Designing a minibinder against Campylobacter curvus Ccur92_01650

The binder covers a patch of the nucleotide-binding protein Ccur92_01650 made of one face of a helix, the turns that follow it, a strand and a nearby loop. Isoleucine, proline, valine and leucine side chains lie among charged and polar neighbours. The binder is a helical protein of 94 residues.

Target sequence: MASEHSFDISAQVDMMEVKNALETSKKELTARYDFKGVTAQIELSEKDKTITILSSSGNKVDALKDIVISKLIKRNIPPVALSESKRESASGGNIKATLKLNDTLDTENSKKITKAIKDAKLKVTATIRGEEVRVSGKSIDDLQECIRLVKALNLELPINFKNLK

Starting binder sequence: SNLSDEEEVEFLRKLFKKFKKREPKYSVFLDSVYRLAKKDPELRKLVFKALRKIMGGSLYSIDLDSEELSDEEFNPEKFQKLMDEFHEIMKNHN

A model of the two together, with the target as the first chain:
């Protein structure tokens, strides 16, 4: 009972790197002639983990989105961390796209982790708990082996190991 | 290969549509790669180089007219290597 050890597996996106990428995107935007006199806005919501892109047409939204994606990629934000959650009409005939930063461990990847742990027959128990996987066992050595196994999966998420007890 | 610019763009459009159907989590990324490769022949050359390097001869045997990649046409390990190559191409592109 008192000798059981555990840790949590989760995903995280480095919000400082996201902020830096958006700063660079805004600097490029001010130099772009094709956006001169055109509505072009990029906004980050750290709370919602979203990037909002507003411009005068779908094509302009796509061009602005490509600038943002390019700068995120240069800062090593994983491609799978980005999805477009919606695109909608906005005032003045503008178009608004919302990109979600996926910093959660989804069910598909959680199952990959638990299957890999089971298949390796490690002396640990892996439990999917919402957006995390809890791994517990009697031996810290077994937990360290589990960490090495999960790192070797090369999942396309910013995997983090925390709360080792 | 001796594809024209227009033929290369159409090839990528059809191929990436199949990739997105098989791996929807890459859709935003693949759409961006496609749009940039469509406009930039130098970037498009790098994309095709990565495709040939990773997929080899099987690249040109893919049935582009079908809606989906078959299980025989899709290799998850090669697909991941291809996405890693595209990531590096995009990271290094001005």

Every structure and outcome here is a computer prediction, with nothing measured at the bench. Each mutant carries one or more swaps in the binder, and is made from and compared with the incumbent, the best design so far.

1. Q: Binder R35, in helix 2, lies against target D62 and forms a salt bridge with D66, close to the like charge of K65. Binder Q80, in helix 5, grazes target E156. Is the R35W, Q80Y mutant predicted to bind more or less avidly than the incumbent?

A: Far less avidly, so the starting design stays. The mutant has no reliable placement on the target. Tryptophan cannot keep the salt bridge and may be too bulky for this polar spot, but Q80Y could also be responsible.

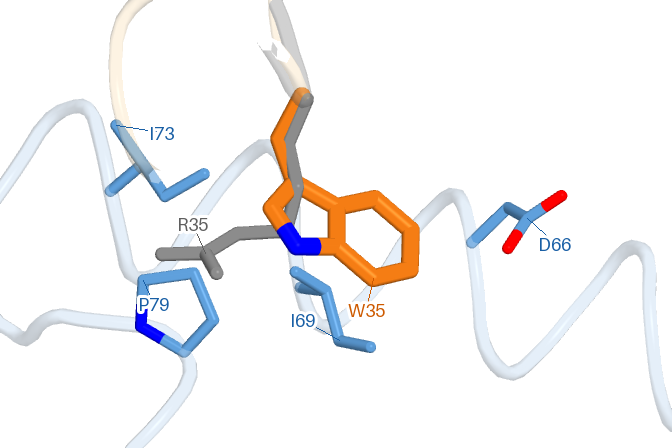
R35W is shown with the old binder laid onto the new pose, the old side chain gray, the new one orange, and target D66, I69, I73 and P79 blue. Only one of the repeated predictions is pictured each time, with dashes for its possible hydrogen bonds; a bond that most other predictions lack is treated as absent in the text.

2. Q: Binder Y26, in a loop, rests on target P79, V80 and E156. Does Y26K hurt predicted binding?

A: Yes, it suffers badly, and the swap is dropped. Binder K26 keeps target V80 and forms a salt bridge with E108, but leaves P79 and E156. Binder V28 also loses target E84, and binder H87 loses target I73 and P79. The aromatic ring probably seats this region against the proline in a way that a flexible, charged chain cannot.

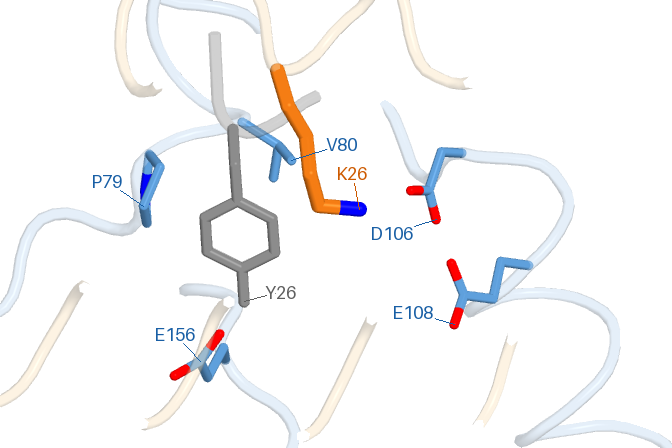
Y26K is shown with target P79, V80, D106, E108 and E156.

3. Q: Binder R35 pairs with target D66 and touches D62, while binder H87, in helix 5, lies on target I73 and P79. How do R35D and H87V alter the modelled interaction?

A: It is enhanced, and this mutant becomes the incumbent. Binder V87 touches target P79, and binder D35 sits against target D66 despite their like charges. Binder K25 gains a hydrogen bond to target N154, and binder M90 reaches target S70. Nonpolar valine may suit the proline, but neither swap is tested alone, and the contacts do not explain why trading a salt bridge for like charges is tolerated.

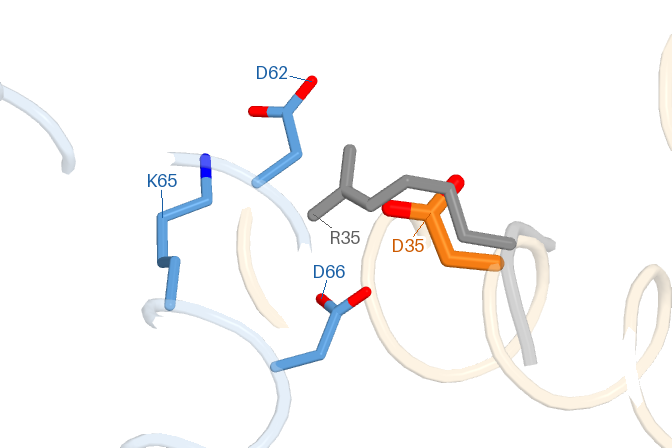
R35D is shown with target D62, K65 and D66.

4. Q: In helix 2, binder F29 covers target I73 and P79, and binder S32 hydrogen-bonds to target D66 and touches I69. Should we expect the F29A, S32Y mutant to bind more or less avidly?

A: Much less avidly, and the incumbent stands. Binder A29 reaches only target P79, while binder Y32 spreads over target D66, I69, S70 and I73. The binder shifts: its S27 bonds to the backbone of target E84, its D31 pairs with target K65 but nears E84's like charge, and its K25 loses target V80, N154 and E156. Removing one ring and adding another a turn away may unseat the helix, though the two effects cannot be separated.

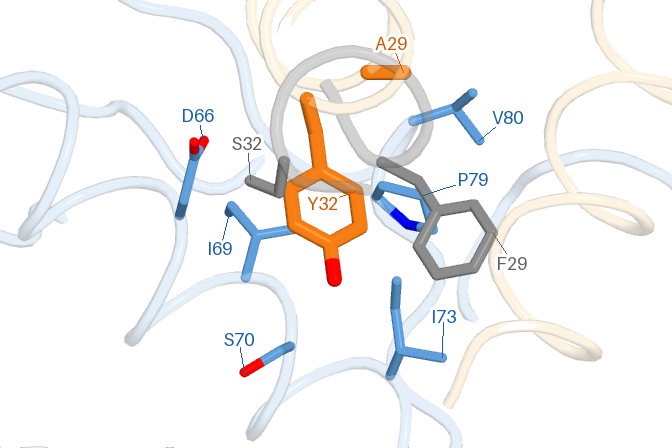
F29A and S32Y are shown with target D66, I69, S70, I73, P79 and V80.

5. Q: Binder S32 meets target D66 and I69, and binder H93, in the terminal loop, makes a backbone hydrogen bond to target K74. Do S32L and H93Y harm computed binding?

A: No, they help slightly, and both are carried forward. Binder L32 gives up the hydrogen bond and nestles against target D66, I69 and S70, while binder M90 loses S70. Binder Y93 keeps the backbone bond. Leucine plausibly suits the nonpolar side chain of target I69, but the small gain belongs to the pair.

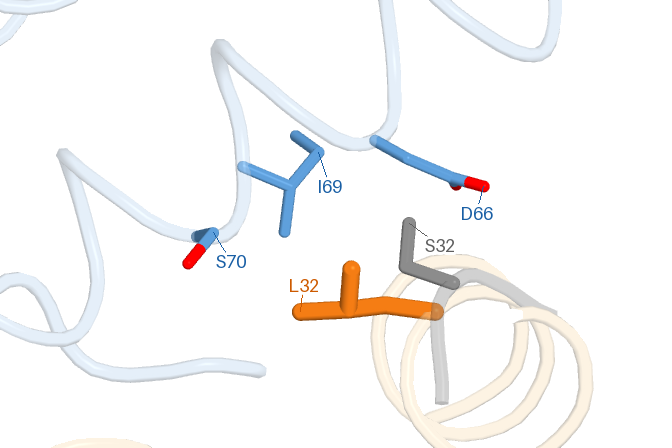
S32L is shown with target D66, I69 and S70.

6. Q: Binder K25, in a loop, now touches target V80 and E156 and hydrogen-bonds to the backbone of L155. Binder Y93 bonds through its own backbone to target K74. What do K25N and Y93D do to the predicted interaction?

A: It is greatly diminished, and neither swap is kept. No dependable bound arrangement emerges, so there are no new contacts to explain the loss or assign it to either swap.

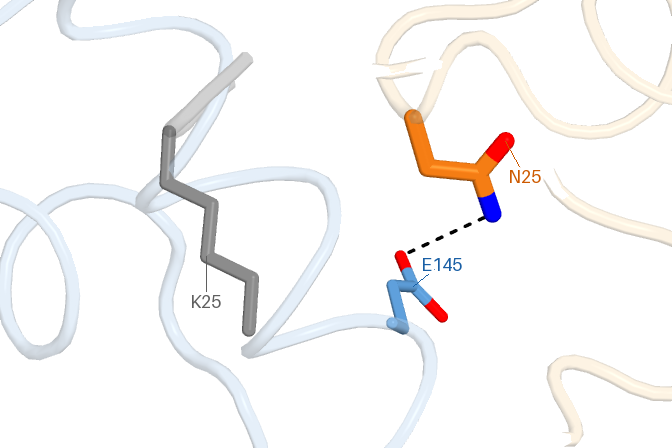
K25N is shown with target E145, the old binder laid onto the new pose.

7. Q: Binder E77, in helix 5, has no lasting contact with the target. Is the E77K mutant predicted to bind more or less avidly?

A: About equally, and the incumbent remains. Binder K77 makes no lasting contact either, which is probably why reversing the charge matters so little.

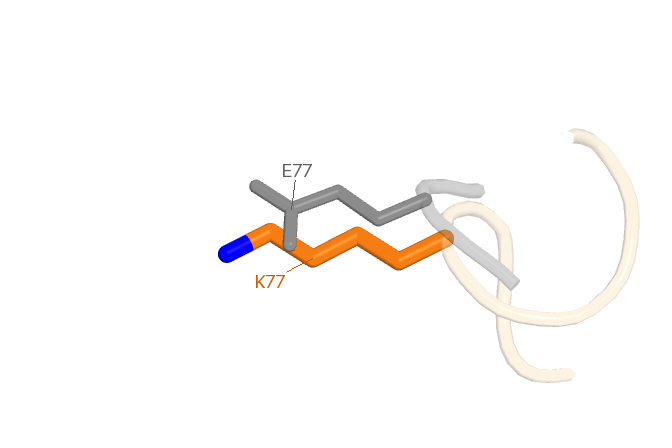
E77K is shown with no target residue near enough to draw.

8. Q: In helix 5, binder D84 has no regular partner on the target, while binder K91 leans on target I73 and hydrogen-bonds to N76. Do D84E and K91Y hurt modelled binding?

A: Yes, severely, and both are discarded. The mutant cannot be placed with confidence. A rigid ring may be unable to reproduce lysine's reach to target N76, although the longer acid at binder position 84 could also contribute.

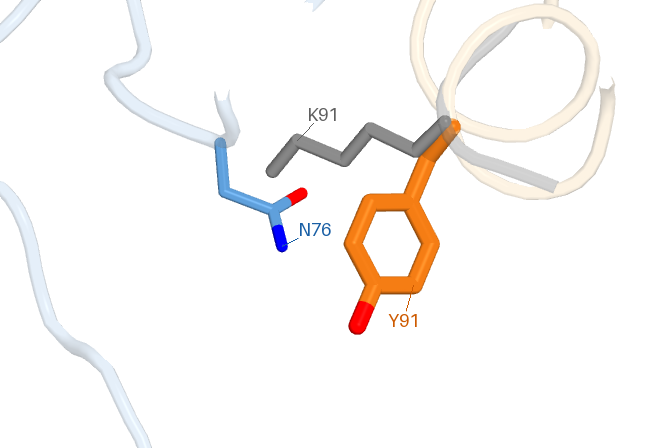
K91Y is shown with target N76, the old binder laid onto the new pose.

9. Q: Binder V87 sits against target P79. How does V87F change the computed interaction?

A: It leaves it essentially unaltered, so valine stays. Binder F87 reaches target I73 and N76 as well as P79. Elsewhere, binder V28 meets target K65, and target E108 gains a salt bridge with binder K25 but also a like-charged neighbour in binder E23. Additional contacts need not improve a design, and covering the proline may be enough here.

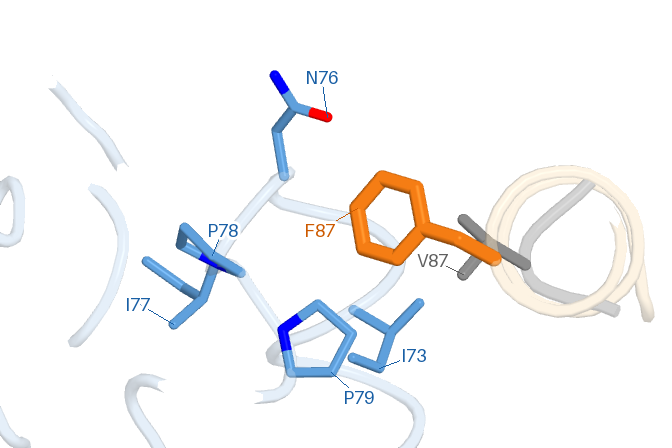
V87F is shown with target I73, N76, I77, P78 and P79.

10. Q: Binder K25 lies along target V80 and E156 and bonds to the backbone of L155. Is the K25G mutant expected to bind more or less avidly?

A: Slightly more avidly, making it the incumbent. Binder G25 forms a backbone hydrogen bond to target E156, although binder E23 now approaches that same acid. Glycine's flexibility may let the loop present its backbone well enough to outweigh the lost side chain.

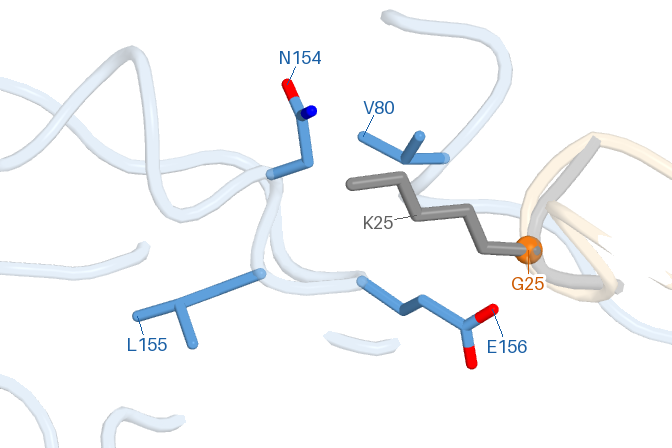
K25G is shown with target V80, N154, L155 and E156.

11. Q: Binder Y26 rests on target P79 and V80, and binder V28, in helix 2, fits between target I69 and the strand residues L82, S83 and E84. Do Y26I and V28Y weaken predicted binding?

A: Yes, by a wide margin, and the incumbent is unchanged. No trustworthy pose is found. The result agrees with Y26K in suggesting that the ring at binder position 26 matters, but tyrosine may also overfill valine's space.

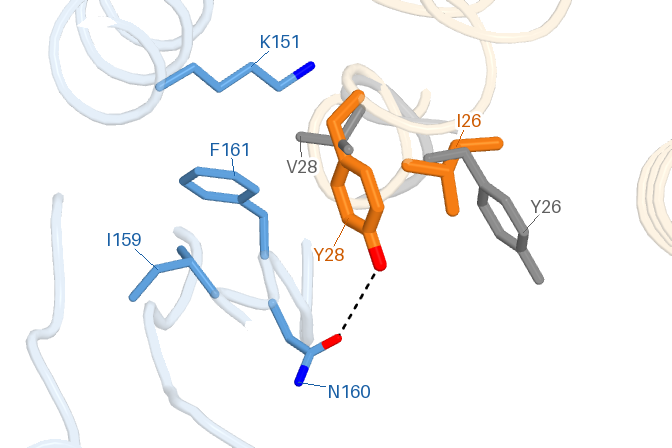
Y26I and V28Y are shown with target K151, I159, N160 and F161, the old binder laid onto the new pose.

12. Q: In helix 5, binder P76 just brushes target N154, and binder V87 touches target P79. How do P76L and V87I affect the modelled interaction?

A: It stays about the same, and neither is adopted. Binder L76 settles against target N154 and binder I87 keeps target P79, while binder V28 loses target E84. Binder position 87 again seems to accept nonpolar side chains of different sizes.

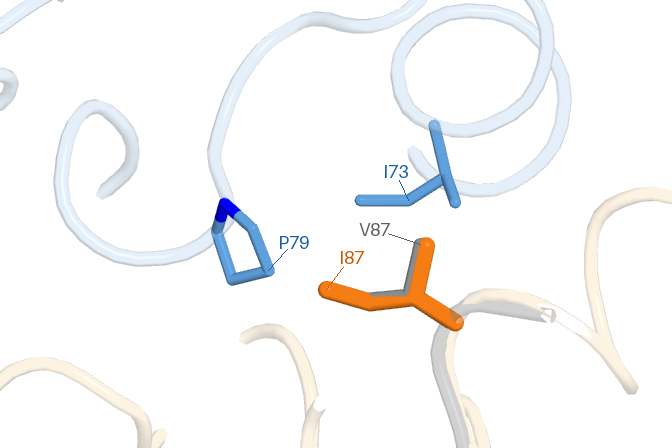
V87I is shown with target I73 and P79.

13. Q: Binder D31, in helix 2, makes only glancing contact with target K65. Is the D31L mutant computed to bind more or less avidly?

A: Far less avidly, so aspartate is retained. The mutant has no well-defined position on the target. So faint a contact does not explain so large a loss, though the acid may offer longer-range attraction to target K65 or keep this edge of the helix polar.

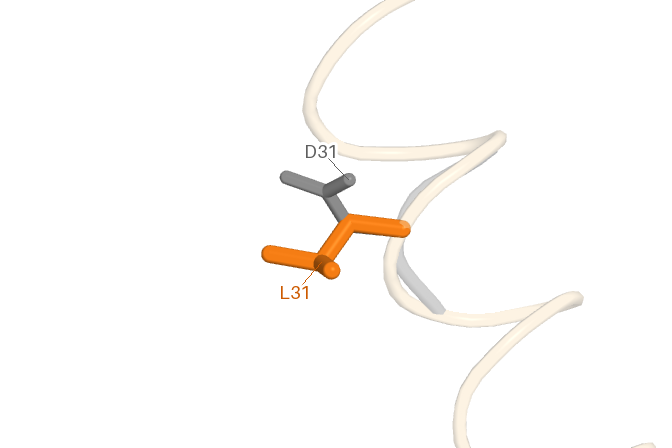
D31L is shown with the old binder laid onto the new pose and no target residue near enough to draw.

14. Q: Binder V87 contacts target P79, and binder K91 hydrogen-bonds to target N76. Do V87Y and K91Q hurt expected binding?

A: Yes, it suffers heavily, and the incumbent holds. No convincing complex is predicted. Phenylalanine is tolerated at binder position 87, so suspicion falls on tyrosine's added hydroxyl, the loss of lysine, or both.

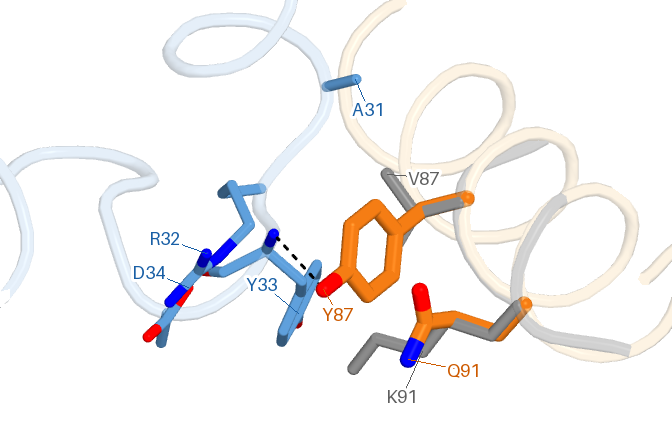
V87Y and K91Q are shown with target A31, R32, Y33 and D34, the old binder laid onto the new pose.

The best design overall is mutant 10, which carries K25G, S32L, R35D, H87V and H93Y. It is predicted to bind far better than the starting design, and its interface is modelled with confidence.

Final binder sequence: SNLSDEEEVEFLRKLFKKFKKREPGYSVFLDLVYDLAKKDPELRKLVFKALRKIMGGSLYSIDLDSEELSDEEFNPEKFQKLMDEFVEIMKNYN

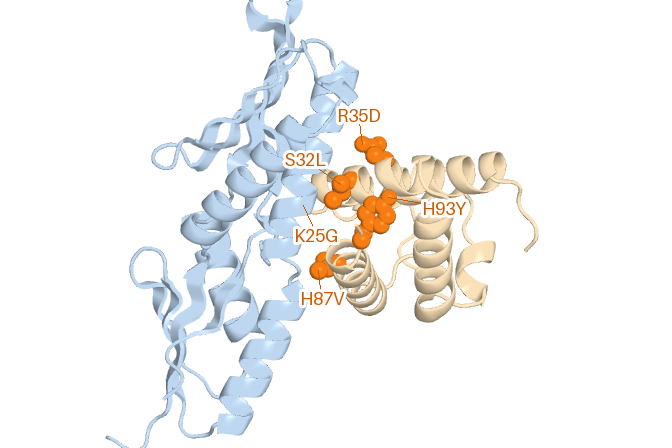
The whole final complex is shown with the target pale blue, the binder pale orange and the side chains that differ from the start as orange spheres.

For this target, the predictions favour a nonpolar core with side chains sized to their places. Binder Y26 lays a ring over target P79 and V80, and binder F29 lays another over target I73 and P79. The binder's compact V28 fits between target I69 and the strand, and its L32 lies along the target helix. Of these, only Y26 is tested alone. Binder position 87 also meets target P79, where valine, isoleucine and phenylalanine fare similarly.

At the rim, the favoured design uses hydrogen bonds: from the backbone of a flexible G25 to target E156, from K91 to target N76, and from the backbone of Y93 to target K74. It also keeps aspartate at binder position 31. Binder D35 arrives only alongside H87V, so it is no proof that an acid is preferred there.

The predictions argue directly against lysine at binder position 26 and leucine at 31. Paired swaps suggest, less firmly, avoiding bulky rings at binder positions 28 and 35, alanine at 29 with tyrosine at 32, asparagine at 25 with aspartate at 93, tyrosine at 87, and the replacement of K91.